# Shaping a minibinder against a Monosporascus Ecp2 domain protein

A tryptophan, offering its broad indole ring from a β-strand, was the most distinctive residue of this binding site. It belonged to the target, an Ecp2 effector protein domain-containing protein from Monosporascus, and a 94-residue minibinder met it with its second and third helices and the loop between them.

Target sequence: MQFSTLLATVMAVAAGANAVAVGTRQEALATLQAYNFSTCDVDAVLTVDITDFDCHDFEQSYGNAQAALANPEANCMLTLYSERGCNGEIYWAKPGTCPANIDGIARWSYALTCAE

Starting binder: NKYDWENMSDEDLESLASDIYDEVKEYFLKNIGSLSEEDLEEAKEEFVGNVKGFYYRGEPEGALGDYSLELVIEVLKRVAMLILKQKEREALAR

Folding the sequences together gives this model.
Amino acid sequence: MQFSTLLATVMAVAAGANAVAVGTRQEALATLQAYNFSTCDVDAVLTVDITDFDCHDFEQSYGNAQAALANPEANCMLTLYSERGCNGEIYWAKPGTCPANIDGIARWSYALTCAE
Amino acid sequence: NKYDWENMSDEDLESLASDIYDEVKEYFLKNIGSLSEEDLEEAKEEFVGNVKGFYYRGEPEGALGDYSLELVIEVLKRVAMLILKQKEREALAR
């Protein structure tokens, strides 16, 4: 079923994690950069690799974030959440660009989602 | 191309959200966990509200015309699944 591709991809990534646990930087799906303010004009204060499609909590809140995909052709979206555990208000951040319509709501978690 | 994101009515948004939610709910109940009918209905209402909220706030910016419908649907499926998983965690904590 094509609509289960994301969920199957997440499960396959988890199952494939045993195979990919040989573990290189090349397994990163994207690099996330987070900013204290709602713009990206100042240097990022957090840089982390995104290696799966699971929910991830930030250790503090941030005003904005963007992702650079390892494969720029991939059909992906970064979602930023106002609460931990990918809860609360959702902002959809198009990879490769600085989110422009983010309004200063503190962001506490994120997830990467990709379609085929 | 079942939906025209630039011309969605409330009824269109509710229909899309319900279609997405029902598929994700079916998958959740078959493969992931369980929830009462009350919790399932609350999760659906929360998901439908999120979809309508994104659309009418113009989120994401510029928004829906800049993204493929396929990607939007996949993001919404993820949102529905996370809502269901959170409801299950809350139910187990009760």

All structures and binding outcomes here were computer predictions from a model's assessment of the interface, not measurements. Each candidate was made from, and compared with, the best design so far, called the template. Residues belong to the binder unless marked as the target's.

## 1. Glu74 to Gln and Gln86 to Met

In helix 3, Glu74 rested against target Ala115, and Gln86 against target Asn87. Swapping both was predicted to diminish binding. The candidate could not be placed reliably on the target, so neither swap could be singled out.

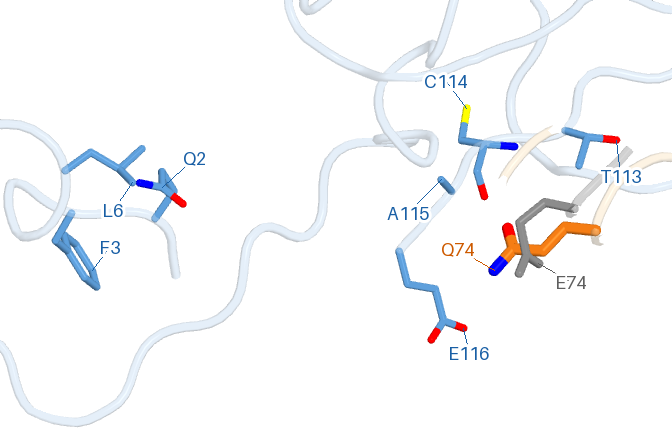
Glu74 to Gln near target Thr113 and Ala115, with the old side chain in gray, the new one in orange and target residues in blue. Each close-up shows one of several predicted models, with close polar atoms joined by dashes; the discussion ignores those that don't recur across predictions.

## 2. Val75 to Tyr and Leu82 to Ile

Val75, in helix 3, sat among target Met77, Trp92 and Thr113, while Leu82 grazed target Tyr81 and Cys86. Predicted binding diminished with this pair. No dependable complex emerged, but a tyrosine ring may have been too large for the space valine occupied.

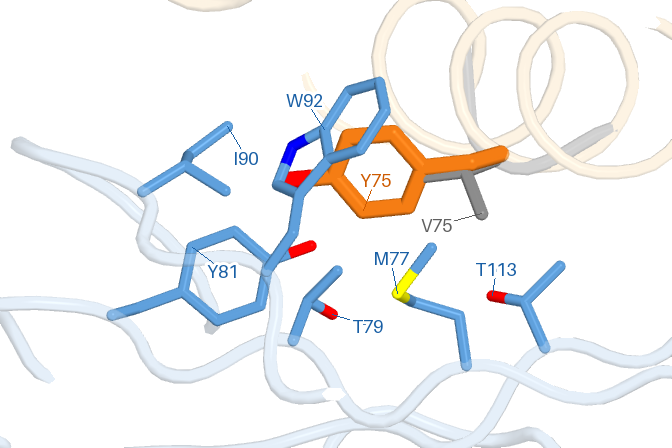
Val75 to Tyr, laid onto the earlier design's pose, with target Met77, Trp92 and Thr113.

## 3. Leu76 to Ala and Leu82 to Asn

Both leucines lay in helix 3, Leu76 against target Trp92 and Leu82 just reaching target Tyr81 and Cys86. The swaps were predicted to boost binding, and the candidate became the template.

Ala76 only brushed the tryptophan, but Asn82 hydrogen-bonded to the backbone of target Cys86. Arg78 gained hydrogen bonds to target Thr113 and the target Leu112 backbone, and Asp66 formed a salt bridge with target Lys94. These polar links plausibly outweighed some lost packing, though neither swap was tested alone.

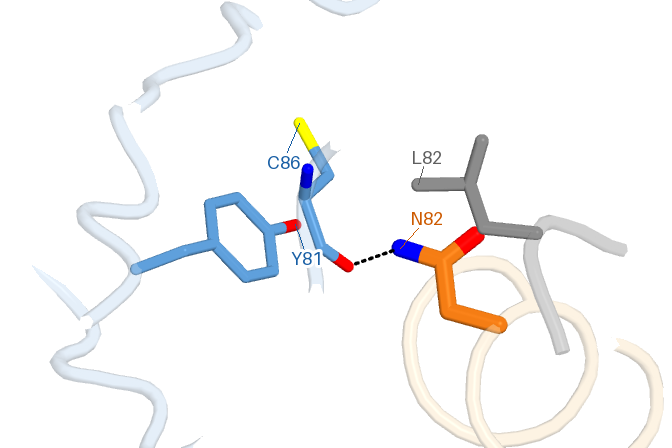
Leu82 to Asn beside target Tyr81 and Cys86.

## 4. Tyr67 to Leu and Glu70 to Phe

The loop residue Tyr67 lay against target Met77 and Lys94, and Glu70, early in helix 3, touched target Ala115. The prediction was for diminished binding. The binder's placement was uncertain, leaving the lost loop ring and the added phenylalanine both as possible causes.

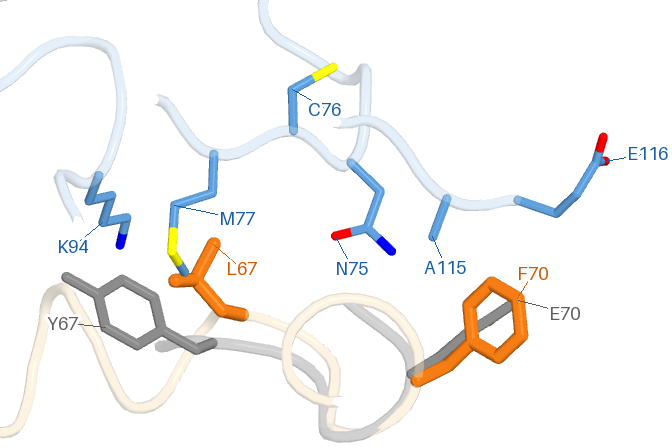
Tyr67 to Leu and Glu70 to Phe, laid onto the earlier design's pose, with target Met77, Lys94 and Ala115.

## 5. Glu74 to Lys and Ala76 to Met

From helix 3, Glu74 now skimmed target Thr113 and Ala115, and Ala76 skimmed target Trp92. Predicted binding was essentially unchanged, so the template stayed. Lys74 leaned on target Thr113 and hydrogen-bonded to the backbone of target Cys114, while Met76 still hardly met the tryptophan. Extra contacts alone did not ensure a gain.

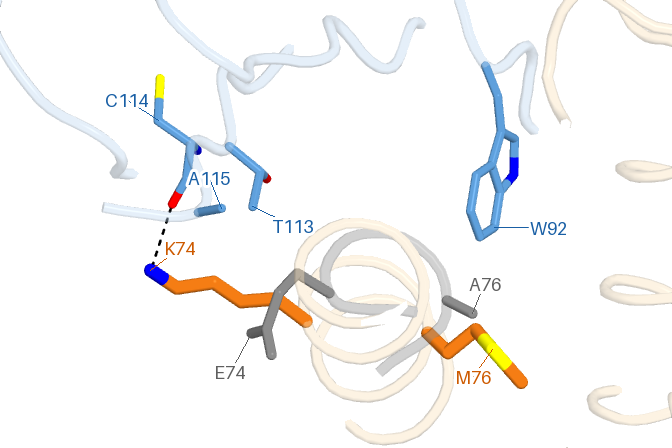
Glu74 to Lys and Ala76 to Met with target Trp92, Thr113 and Cys114.

## 6. Glu70 to Tyr and Val75 to Trp

Aromatic residues replaced Glu70, which touched target Ala115, and Val75, which contacted target Met77, Trp92 and Thr113. Together they were predicted to diminish binding, and no trustworthy arrangement was found. As in candidate 2, crowding at position 75 was a reasonable suspicion.

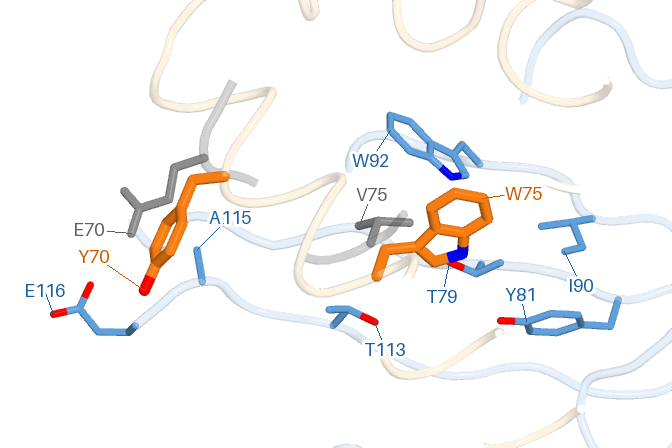
Val75 to Trp and Glu70 to Tyr with target Thr79, Trp92, Thr113 and Ala115.

## 7. Val72 to Ile and Gln86 to Arg

Val72 made glancing contact with target Trp92, and Gln86, farther along helix 3, rested on target Asn87. This candidate was predicted to boost binding greatly, and both swaps were carried forward.

Ile72, larger by one carbon, settled against the tryptophan, and Arg86 kept the packing on target Asn87 while adding a hydrogen bond. The binder shifted, bringing Asn50 to the backbone of target Gly88 and Phe54 onto target Thr79 and Ile90. Longer reach at either position may have favored this new seating.

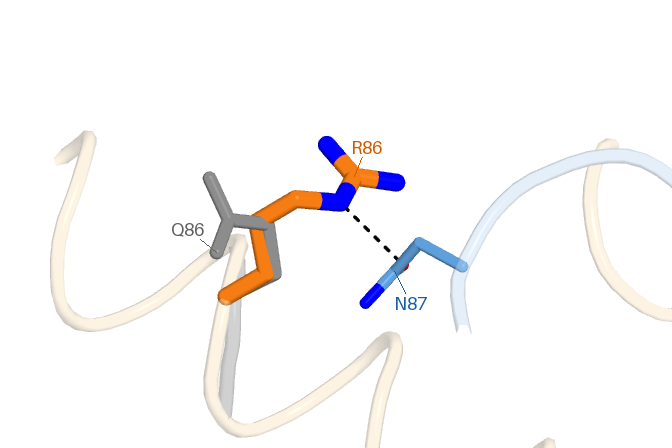
Gln86 to Arg beside target Asn87, with the old binder laid onto the new pose.

## 8. Val24 to Ile and Ile72 to Met

Val24, in helix 1, had no lasting contact with the target, whereas Ile72 pressed on target Trp92. Modelled binding diminished sharply. Ile24 stayed out of the interface and Met72 still met the tryptophan, although Asp66 lost its packing on target Lys94. These small differences did not explain so large a loss.

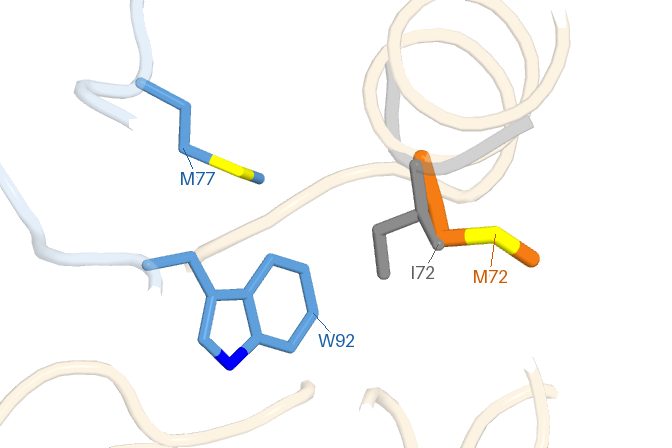
Ile72 to Met with target Met77 and Trp92.

## 9. Glu74 to Arg and Lys77 to Ala

On helix 3, Glu74 contacted target Thr113 and Lys77 lay against target Phe3. The pair was predicted to diminish binding substantially.

Both new residues touched target Val13, and the binder shifted, with helix 1 gaining contacts on the target's N-terminal segment. Phe54 lost its backbone hydrogen bond to target Trp92. The new packing seemed a poor exchange for the hold on the strands.

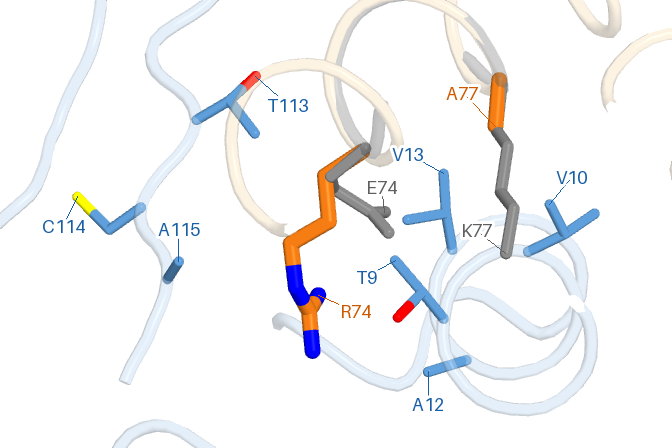
Glu74 to Arg and Lys77 to Ala with target Val10, Val13 and Thr113, the old binder laid onto the new pose.

## 10. Met81 to Tyr and Asn82 to Lys

Met81 touched target Phe3, and its helix 3 neighbor Asn82 hydrogen-bonded to the backbone of target Cys86. Expected binding diminished steeply, with no reliable geometry to inspect. Lysine may have been too long to reproduce asparagine's bond, though the bulkier tyrosine could also have contributed.

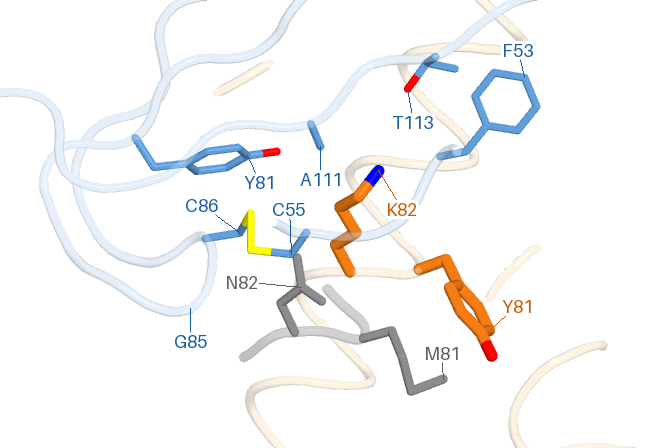
Asn82 to Lys and Met81 to Tyr with target Phe53, Tyr81 and Cys86.

## 11. Arg57 to Thr and Tyr67 to Ile

Arg57, in helix 2, formed a salt bridge with target Glu89, lay along target Tyr91 and hydrogen-bonded to the target Ile90 backbone. Tyr67 covered target Met77, Trp92 and Lys94. Replacing them was predicted to diminish binding greatly.

Thr57 held no stable contact, Ile67 no longer reached the tryptophan, and the binder moved. Both β-branched replacements were probably too short, and threonine also lacked the charge to pair with glutamate.

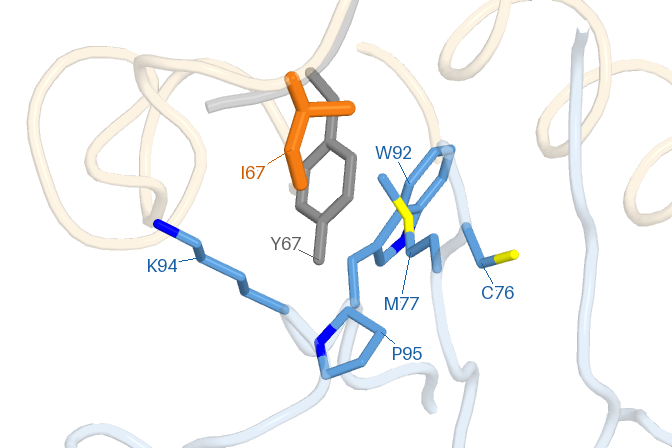
Tyr67 to Ile with target Met77, Trp92 and Lys94.

## 12. Asn50 to Asp and Phe54 to Tyr

In helix 2, Asn50 hydrogen-bonded to the backbone of target Gly88, and Phe54 nestled among target Thr79, Ile90 and Trp92. The model predicted much diminished binding.

Asp50 merely grazed target Ile90, and Tyr54 retained only its packing on the tryptophan. Aspartate's side chain cannot donate a hydrogen bond as asparagine's does, and tyrosine's hydroxyl may have fitted poorly on a largely nonpolar patch. New polar contacts elsewhere evidently did not compensate.

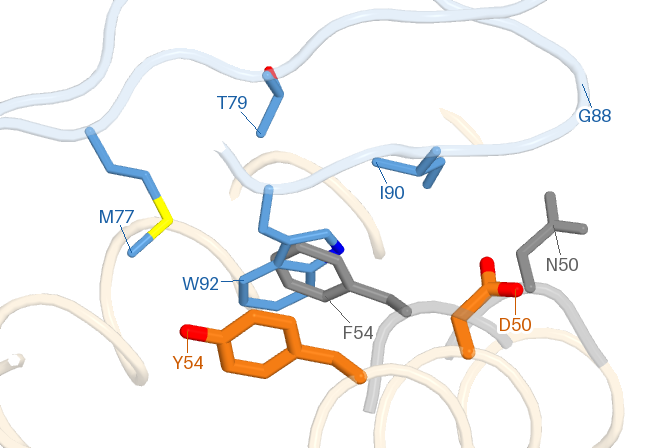
Phe54 to Tyr and Asn50 to Asp with target Gly88, Ile90 and Trp92.

## 13. Gly58 to Leu and Ala76 to Leu

Gly58, in helix 2, scarcely reached target Trp92, and Ala76 by now had no persistent target contact. The two leucines were predicted to boost binding, making this the new template.

Leu58 lay against the tryptophan, as Arg57 and Glu61 now did too, while the restored Leu76 only brushed target Ile90. Fuller burial of the indole was a likely reason, although leucine also favors a helix more than glycine does, and Leu76 may have helped.

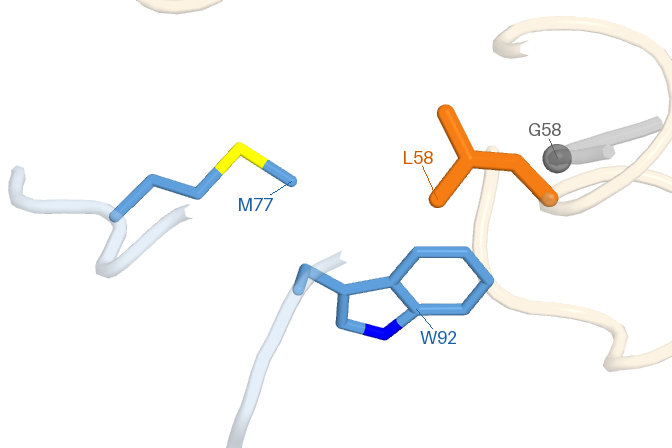
Gly58 to Leu with target Met77 and Trp92.

## 14. Tyr27 to Ile and Tyr67 to Val

Tyr27, in helix 1, lightly touched target Leu7, and Tyr67 rested on target Met77 and Trp92. Binding was predicted to diminish markedly.

Ile27 made no consistent contact. Val67 kept both partners, but Asn50, Phe54 and Arg57 each lost an interaction. With candidates 4 and 11, this suggested that smaller aliphatic residues could not stand in for the ring at 67, though it was never changed alone.

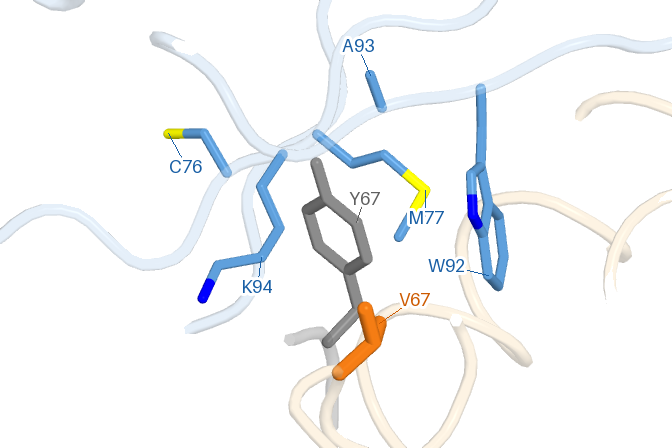
Tyr67 to Val with target Met77, Trp92 and Lys94.

## 15. Phe54 to Met and Ile83 to Ser

Phe54 spanned target Met77 and Ile90, while Ile83, in helix 3, skimmed target Asn87. These swaps greatly diminished computed binding.

Met54 contacted target Ile90 and Trp92, and Arg57 and Glu61 came off the tryptophan. Ser83 remained peripheral. A flexible methionine may have supported its neighbors less well than a rigid ring, or serine may have weakened helix 3.

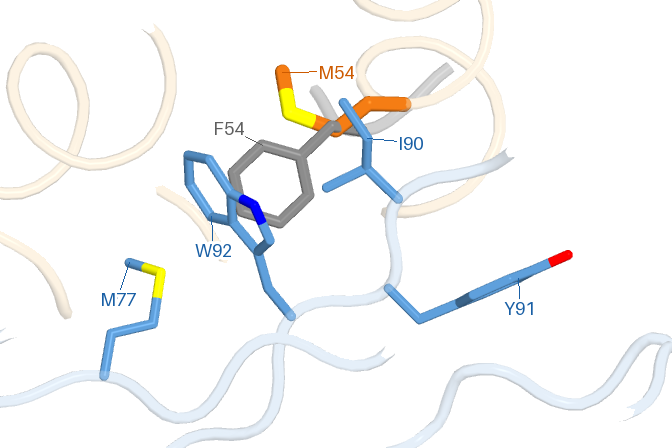
Phe54 to Met with target Met77, Ile90 and Trp92.

## 16. Val75 to His and Lys77 to Tyr

Val75 now fitted against target Thr79 and Thr113, and Lys77 against target Phe3. Strongly diminished binding was predicted, and the complex could not be modelled with confidence. Like tyrosine and tryptophan before it, histidine may have crowded position 75, although each came with another swap.

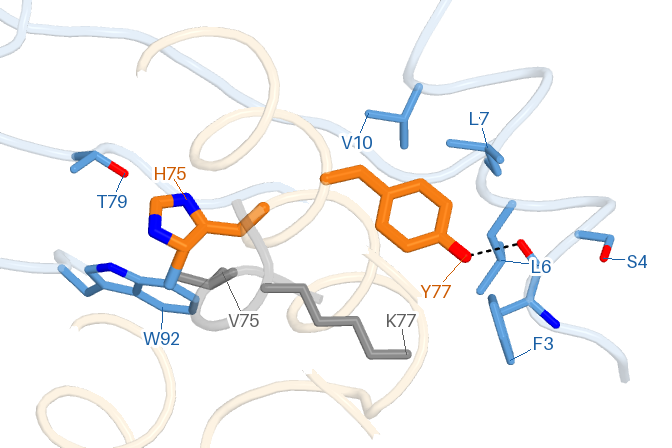
Val75 to His and Lys77 to Tyr with target Phe3, Thr79 and Trp92.

## 17. Asn50 to Gln and Glu74 to Gln

Asn50 hydrogen-bonded to the target Gly88 backbone, and Glu74 now touched target Leu6. The two glutamines were predicted to diminish binding severely. Yet Gln50 kept the bond and added packing on target Gly88 and Glu89, while Gln74 met target Ala115. The contacts offered no clear explanation.

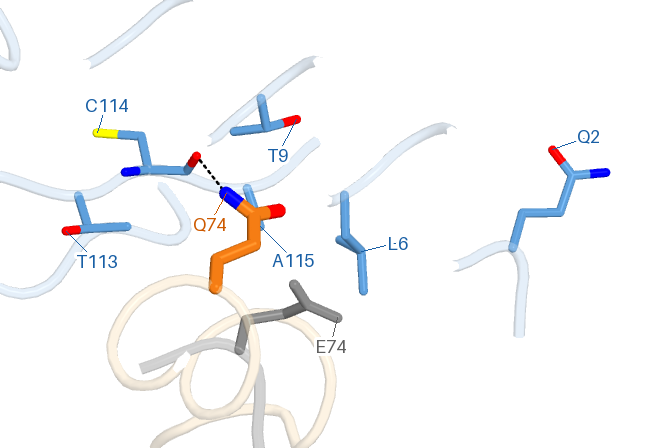
Glu74 to Gln with target Leu6, Thr113 and Ala115.

## 18. Arg57 to Lys and Leu71 to Glu

Arg57 formed salt bridges with target Glu89 and Asp103. Leu71, in helix 3, lay across target Asn75 to Met77 and target Thr113 to Ala115. Predicted binding diminished heavily, and no credible placement remained. Burying a carboxylate in leucine's place was probably costly, and lysine, despite its charge, lacked arginine's broad hydrogen-bonding head.

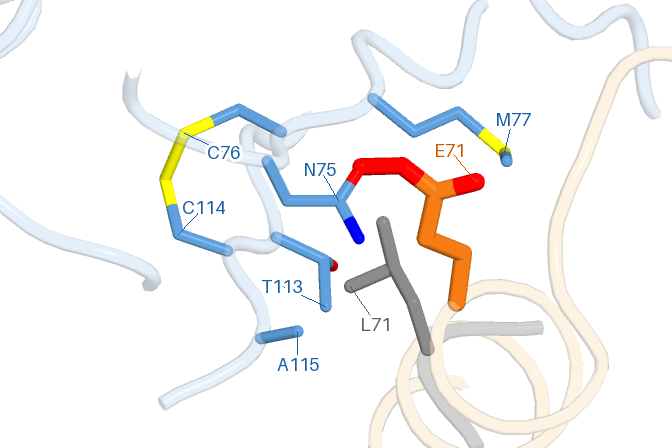
Leu71 to Glu with target Cys76, Met77, Thr113 and Cys114.

## 19. Glu61 to Val and Arg78 to Ala

Glu61, in helix 2, leaned on target Trp92 and Pro99. Arg78, in helix 3, hydrogen-bonded to target Thr113 and the backbones of target Phe53 and Leu112. The swaps were predicted to diminish binding by a wide margin. Neither new residue kept a steady hold on the target, presumably because both were too short and alanine's methyl group could not form those bonds.

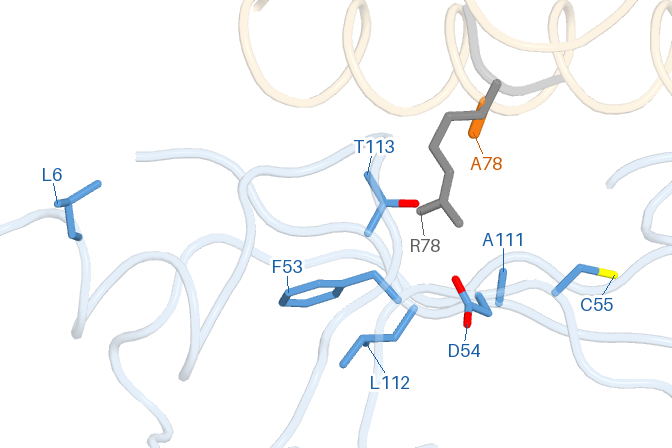
Arg78 to Ala with target Phe53, Leu112 and Thr113.

## The best design and what the target favored

Candidate 13 was the best overall, with a confidently modelled interface and far better predicted binding than the start. It carried Gly58 to Leu, Val72 to Ile, Leu82 to Asn and Gln86 to Arg, with position 76 back at leucine.

Final binder: NKYDWENMSDEDLESLASDIYDEVKEYFLKNIGSLSEEDLEEAKEEFVGNVKGFYYRLEPEGALGDYSLELIIEVLKRVAMNILKRKEREALAR

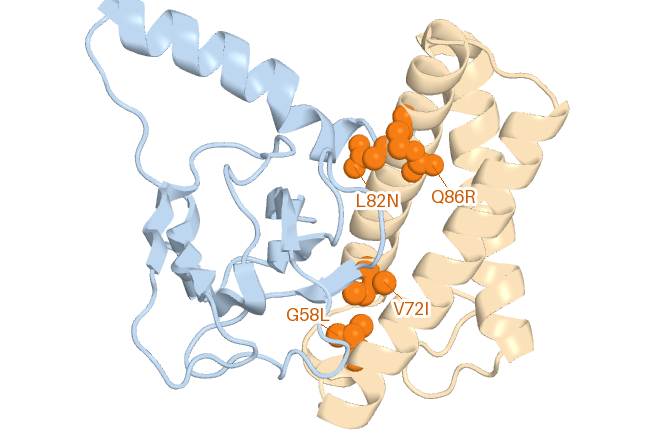
The whole final complex, with the target in pale blue, the binder in pale orange and side chains that differ from the start as orange spheres.

Because swaps came in pairs, preferences at single positions remained inferences. The predictions favored a hydrophobic cover over target Met77, Ile90 and Trp92, made of phenylalanine at 54, tyrosine at 67, leucine at 58 and 71, and isoleucine at 72, with a compact valine nearby at 75. Around it they favored polar groups of the right reach: asparagines at 50 and 82 for the target backbone, and arginines at 57 for target Glu89 and Asp103, at 78 for target Thr113 and nearby backbone, and at 86 for target Asn87.

The predictions disfavored candidates that put a ring at 75, removed the ring at 54 or 67, placed a charge at 50, 71 or 82, or shortened Arg57 or Arg78. Even conservative swaps at 50, 54 and 72 accompanied large predicted losses, so side-chain shape appeared to matter as well as chemical class.